The target was a toxin of the HicA family, part of a toxin–antitoxin addiction module. Its site combined one face of a helix with exposed strands and the loops beside them, and the binder was an antibody Fv.

Target sequence: MAKLPVVRGDDAIKAFGRTGFSLDHWRGGHAILYHPDGRHLSVPGGRKELKPGTLRTLIRKAGLTVDEFTKLL

Starting Fv: VH: QVQLVQSGAEVKKPGSSVKVSCKASGGTFSKLIISWVRQAPGQGLEYLGEVVVKDGEANYNKKFKGRVTITADKSTSTAYMELSSLRSEDTAVYYCARREIPTSPLGPNPEYWGQGTMVTVSS VL: DVVMTQSPLSLPVTLGQPASISCRSSQSDSADLLILLLNWFQQRPGQSPRRLIYKASNRDSGVPDRFSGSGSGTDFTLKISRVEAEDVGVYYCMQKYQGSATFGQGTKLEIK

The predicted pose of the binder on its target:
Amino acid sequence: MAKLPVVRGDDAIKAFGRTGFSLDHWRGGHAILYHPDGRHLSVPGGRKELKPGTLRTLIRKAGLTVDEFTKLL
Amino acid sequence: QVQLVQSGAEVKKPGSSVKVSCKASGGTFSKLIISWVRQAPGQGLEYLGEVVVKDGEANYNKKFKGRVTITADKSTSTAYMELSSLRSEDTAVYYCARREIPTSPLGPNPEYWGQGTMVTVSS
Amino acid sequence: DVVMTQSPLSLPVTLGQPASISCRSSQSDSADLLILLLNWFQQRPGQSPRRLIYKASNRDSGVPDRFSGSGSGTDFTLKISRVEAEDVGVYYCMQKYQGSATFGQGTKLEIK
């Protein structure tokens, strides 16, 4: 069982950016990221730590394992 | 043909409100983000906010602190910016700009600007 | 709030010579993210603004390849390799973050 890292929203945005997602716009406090293959993510931004359930959902939608995501931090 | 056409110039008294319209033609209105930027005479550009047309969600420059309301009307393909409690320093040309939210990240995603609307606030 | 500081504010250039405009963000937190958020705009005399560069280094469609953007951290540069008469105008950097956006003061490019 891979341990879920504790990350801030802005750090998660950067990590997802390393897999081809690109920040397109903001929707309130959420960064809307698009991938060339048509996927998108809505990531809470800022310096506040993401809730674990939110982060797990984002990692899965990005097509990553927790270990793969952790290496991108 | 992609276009943004803004409403005409307005002269307002301090304390009143102004509502500038921005009519979009060409493309798909519901895919747009409409941004609003102003420019006081002889000055630089200042961001007011934007609306994501699909869901009506707006982002605002906090400097304006509730004086700005940005909306979109899908039935007329028109976005609006309303500025309340007008002051003389609100005298400016107000621009709208449009960009599509991509459904596919491939290809160009250009940004188009309206012609500007002069709003003059005089006592 | 984020302050975007441009340098120089006035830039007289001889036709055919290079021009360089600097932009610095006061936002040091999340500096790696800031490169993804930086745009450059051109406003010719009497015209509406036009986006030239997005995400610090990507030219918009129809922008001549003599325009290039670069930068890292909080420091960004717009370069024009060979200035042409049509390049006269005011250039602005702009950064969006968490639903807000800030323009630099502008750099007026003139032919001397």

Antibody residues carry HC or LC for the heavy or light chain and are numbered sequentially along each; target residues have no prefix. The strand from S22 to R27 ran through the site, joined by Y34 and H35, by helix residues D10, I13 and K14, and by loop residues G28, G29, P36 and G45 to R47. All structures and binding effects here are model predictions, and experiments might show otherwise.

## Step 1: HC 106 and LC 97

The HC L106V + LC Y97K variant was predicted to be detrimental compared with the starting design, the first incumbent. LC Y97 in CDR-L3 had hydrogen-bonded to D10 and rested against W26, whereas HC L106 only grazed P36. The variant could not be placed reliably, but I suspect the lost tyrosine mattered more.

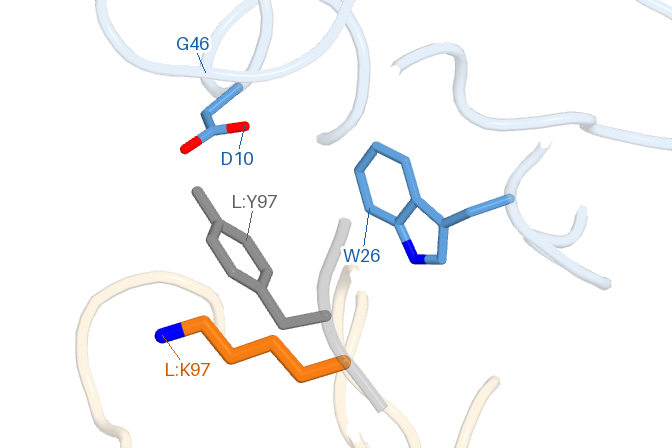
LC Y97K is shown near D10, W26 and G46, with the old side chain gray, the new one orange and target residues blue. Throughout, dashed lines are the polar contacts of just the one model drawn; a bond that most other predictions lack is treated as absent in the text.

## Step 2: LC 29, 30 and 97

I'd call LC D29W + LC S30N + LC Y97V a loser for predicted binding. LC D29 had lain against R47, while LC S30 and LC Y97 both hydrogen-bonded to D10. No dependable pose emerged, though removing an acid beside arginine and disturbing both partners of D10 were plausible costs.

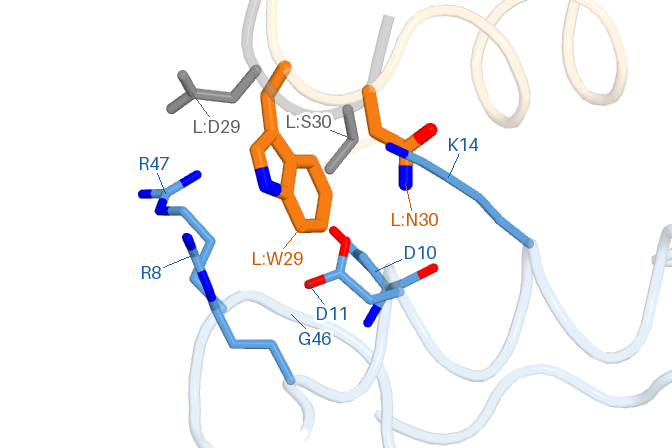
LC D29W + LC S30N is overlaid on the incumbent's pose near D10, K14 and R47.

## Step 3: HC 59 and LC 32

Computationally, the Fv carrying HC N59T + LC D32I bound less favorably than the incumbent. HC N59 had hydrogen-bonded to the backbone of W26 and G28, and LC D32 had sat against K14. The new geometry was uncertain; threonine may have been too short, and isoleucine offered the lysine no complementary charge.

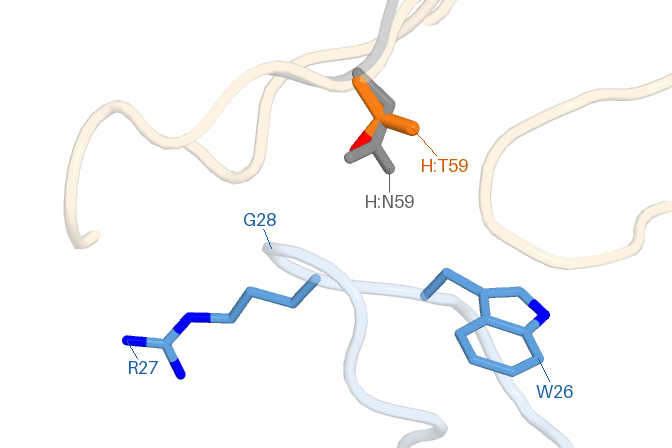
HC N59T appears beside W26, R27 and G28.

## Step 4: HC 33, HC 55 and LC 29

Predicted affinity for HC I33V + HC D55F + LC D29E went down. The replacements shortened a side chain touching H25, removed the acid salt-bridged to R27, and lengthened the acid beside R47. The salt bridge seemed the likeliest loss, although there was no trustworthy pose to check.

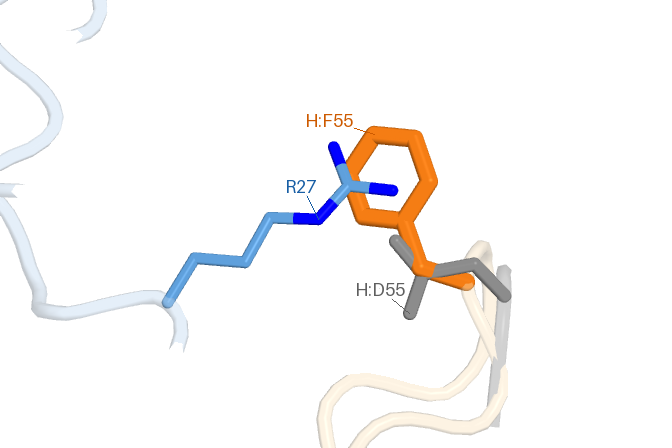
HC D55F is superimposed on the incumbent's pose beside R27.

## Step 5: HC 55 and LC 98

For HC D55K + LC Q98R, the modelled association was disfavored relative to the incumbent. HC D55 had paired with R27, and LC Q98 had leaned on W26. Their successors' contacts were unresolved, but a lysine facing R27 would be expected to turn attraction into repulsion.

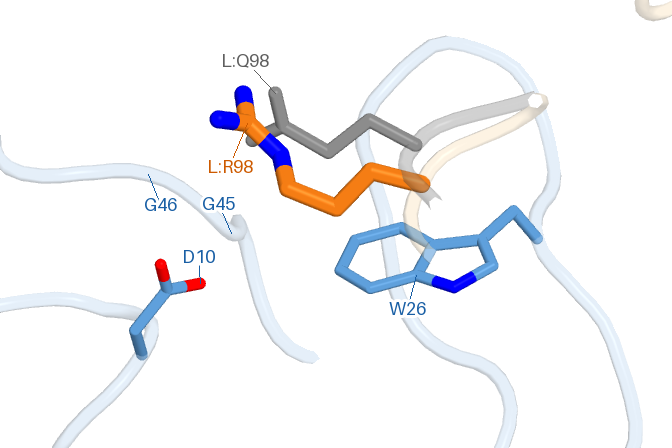
LC Q98R is drawn with D10, W26, G45 and G46.

## Step 6: HC 57, HC 58 and LC 37

Relative to the incumbent, HC E57T + HC A58I + LC L37I left the predicted association about the same. HC T57 settled against R27, which the glutamate had only brushed, while LC I37 drew back from L23. HC 58 made no lasting contact as either residue. A small gain may have offset a small loss, and the starting design stayed.

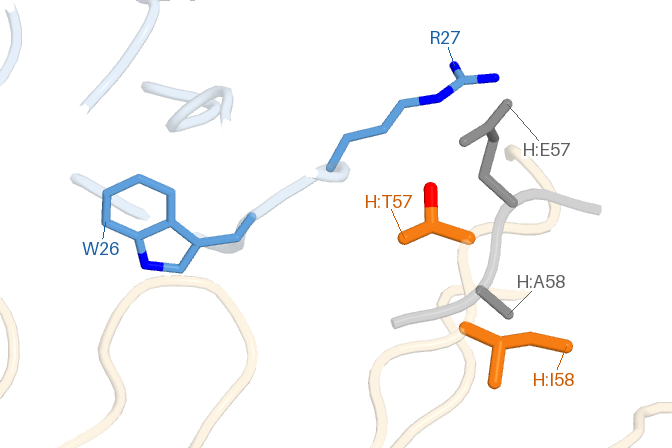
HC E57T + HC A58I is shown near W26 and R27.

## Step 7: HC 55 and LC 97

The computed verdict on HC D55Y + LC Y97F was detrimental. Phenylalanine retained the ring that had met W26 but lacked a hydroxyl for D10, and tyrosine could not replace the salt bridge to R27. With no reliable pose, I could not apportion the cost.

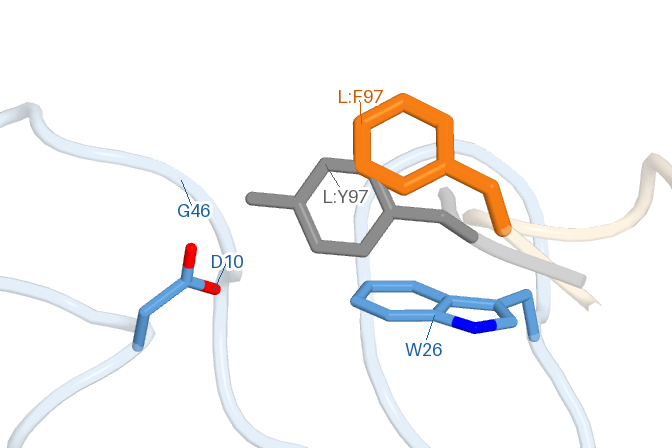
LC Y97F is laid onto the incumbent's pose near D10, W26 and G46.

## Step 8: LC 30 and 98

I'd count LC S30D + LC Q98F as a loss for modelled binding. LC S30 had hydrogen-bonded to D10, so aspartate probably brought like charges together. The complex was too uncertain to tell whether phenylalanine suited the glutamine's place against W26.

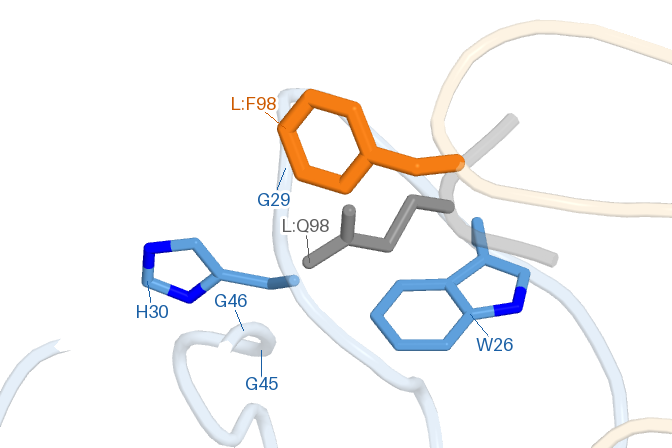
LC Q98F appears with W26, G29, H30, G45 and G46.

## Step 9: HC 99, HC 101 and LC 37

In the calculation, HC R99S + HC I101L + LC L37F bound unfavorably compared with the incumbent. HC R99 in CDR-H3 had held D24 by a salt bridge and a hydrogen bond to its backbone, a grip that short, neutral serine was unlikely to reproduce. The other replacements reshaped side chains lying against H25, Y34 and L23, and no convincing placement resulted.

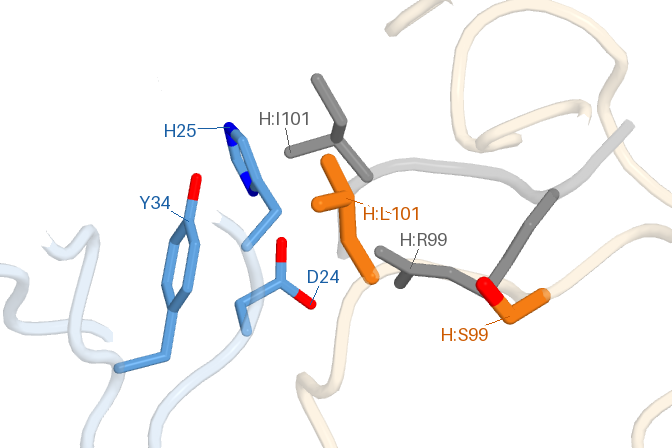
HC R99S + HC I101L is shown with D24, H25 and Y34.

## Step 10: HC 59 and 102

Predicted affinity for HC N59Q + HC P102R went up sharply, and this variant became the incumbent. HC Q59 kept the hydrogen bond to the G28 backbone, though not the one to W26. Where HC P102 had simply rested on D24, HC R102 hydrogen-bonded to it through its own backbone, plausibly using the amide hydrogen that proline lacks.

Elsewhere, HC T103 met Y34, LC L37 shifted from L23 to W26, and the LC K96 backbone hydrogen-bonded to W26. I read this as a broader reseating of the interface, which neither replacement could claim alone.

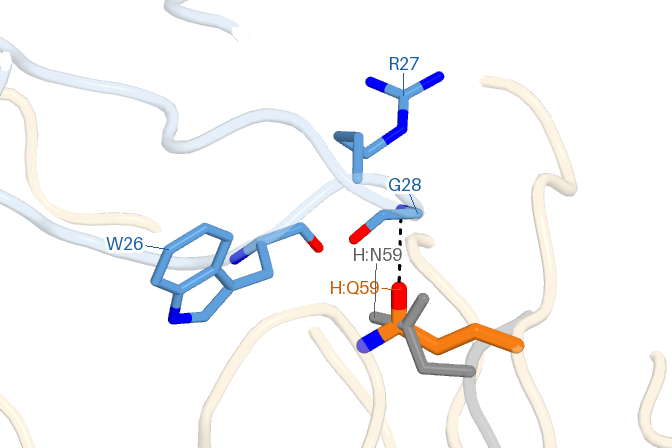
HC N59Q is drawn beside W26, R27 and G28.

## Step 11: LC 29, 37 and 97

Relative to the new incumbent, LC D29T + LC L37M + LC Y97R greatly weakened the predicted association. LC L37 and LC Y97 had both touched W26, the tyrosine also bonding to D10, and LC D29 had adjoined R47. The variant found no well-defined pose, perhaps because the packing around W26 was disrupted.

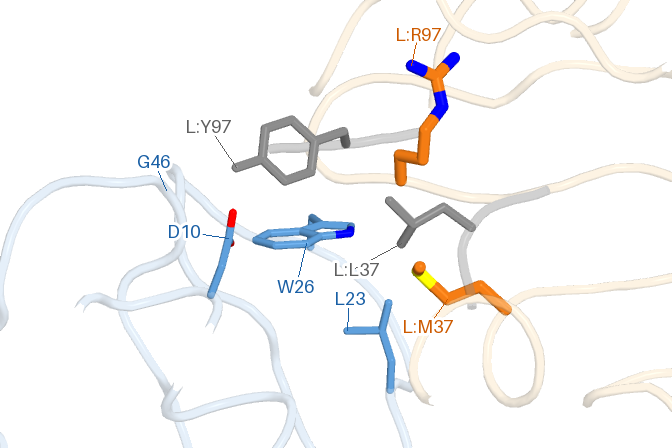
LC L37M + LC Y97R appears near D10, L23 and W26.

## Step 12: HC 99, HC 101 and LC 30

The HC R99K + HC I101V + LC S30H variant was computed to be strongly detrimental. HC K99 still bonded to the D24 backbone but lost the salt bridge, suggesting that arginine's reach and forked tip mattered beyond its charge. HC V101 kept H25 but lost Y34, and LC H30 scarcely reached D10. HC T103 also left Y34, HC P105 left S22, and LC D32 came close to the similarly charged D11.

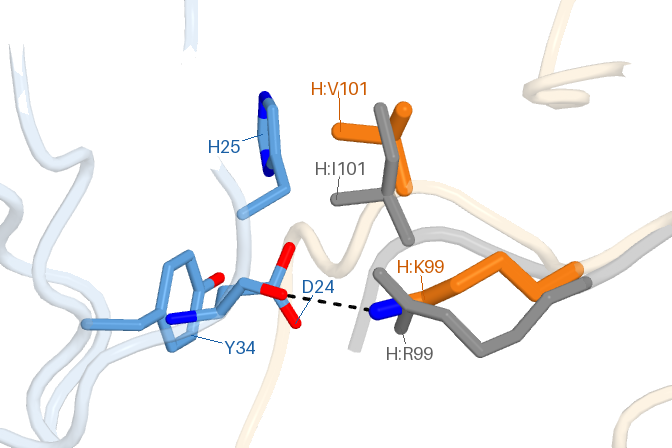
HC R99K + HC I101V is shown beside D24, H25 and Y34.

## Step 13: HC 55 and 109

I'd call HC D55Y + HC N109D a heavy loser for predicted binding. Tyrosine lay against R27 without the former salt bridge, and HC D109 put a negative charge near D24, which the asparagine had only skimmed. Both changes looked electrostatically costly. HC I101 also lost Y34, while LC L37 and LC K96 let go of W26.

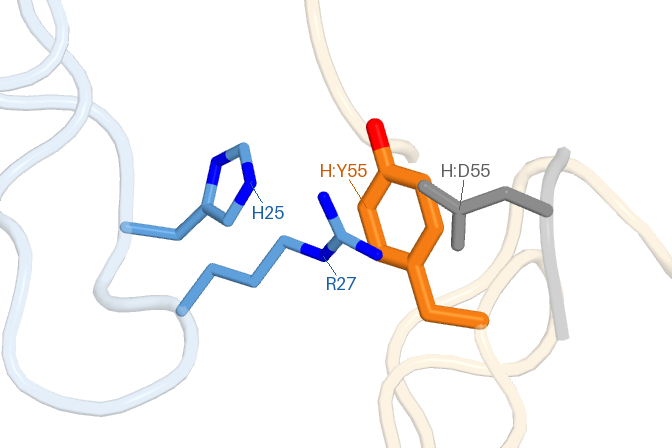
HC D55Y is drawn with H25 and R27.

## Step 14: HC 103 and 105

Computationally, HC T103L + HC P105I bound far less favorably than the incumbent. Leucine still met Y34, and isoleucine still met S22 and P36, so the contacts did not explain the drop. Proline may have helped hold CDR-H3 in shape.

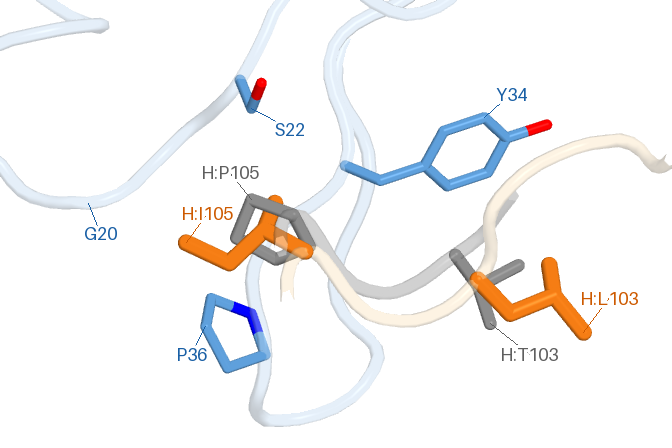
HC T103L + HC P105I appears with S22, Y34 and P36.

## Step 15: HC 52, HC 55 and LC 98

For HC V52I + HC D55E + LC Q98L, the predicted association was favored over the incumbent, and all three replacements were kept. HC I52 pressed against R27, which valine had hardly reached, and HC E55 preserved the salt bridge. LC L98 gave up glutamine's hydrogen bonds to the G29 and G45 backbone but lay across W26, G29, G45 and G46. Closer nonpolar packing with the charge pair intact may explain the joint gain.

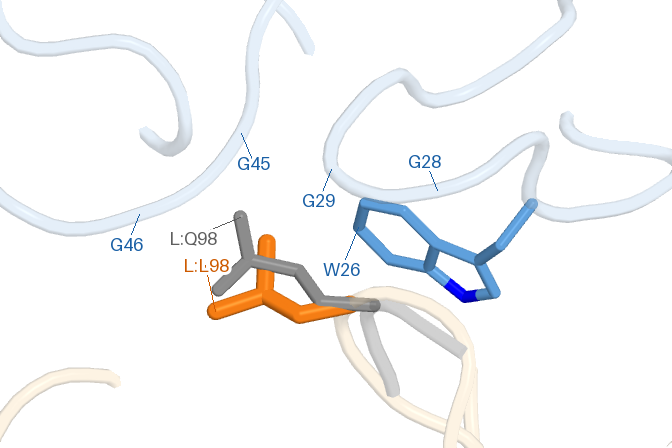
LC Q98L is shown among W26, G28, G29, G45 and G46.

## What the predictions favored

The best design was the start with HC V52I + HC D55E + HC N59Q + HC P102R + LC Q98L. It was predicted to bind far better than the start, with moderate confidence in the modelled interface.

Final Fv: VH: QVQLVQSGAEVKKPGSSVKVSCKASGGTFSKLIISWVRQAPGQGLEYLGEVIVKEGEAQYNKKFKGRVTITADKSTSTAYMELSSLRSEDTAVYYCARREIRTSPLGPNPEYWGQGTMVTVSS VL: DVVMTQSPLSLPVTLGQPASISCRSSQSDSADLLILLLNWFQQRPGQSPRRLIYKASNRDSGVPDRFSGSGSGTDFTLKISRVEAEDVGVYYCMQKYLGSATFGQGTKLEIK

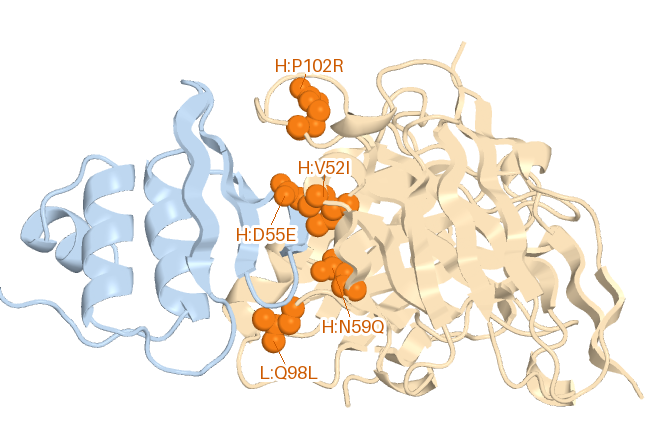
The final complex has the target in pale blue, the Fv in pale orange, and side chains differing from the start as orange spheres.

Because replacements always came in groups, the preferences at single positions are inferences. On the heavy chain, the predictions favored complementary charges along the target's strand: arginine at HC 99 for D24, and an acid at HC 55 for R27, with isoleucine alongside at HC 52. They also favored glutamine at HC 59 for the backbone around G28, and a backbone at HC 102 able to bond to D24. HC I101, HC T103 and HC P105 were best retained over H25, Y34 and P36.

On the light chain, they favored hydroxyls at LC S30 and LC Y97 for D10, and leucines at LC 37 and LC 98 joining that tyrosine around W26. Acids stayed at LC 29 and LC 32, beside R47 and K14. The predictions argued against new acids near D10 or D24, aromatic or basic residues at HC 55, and assuming that lysine could stand in for arginine at HC 99.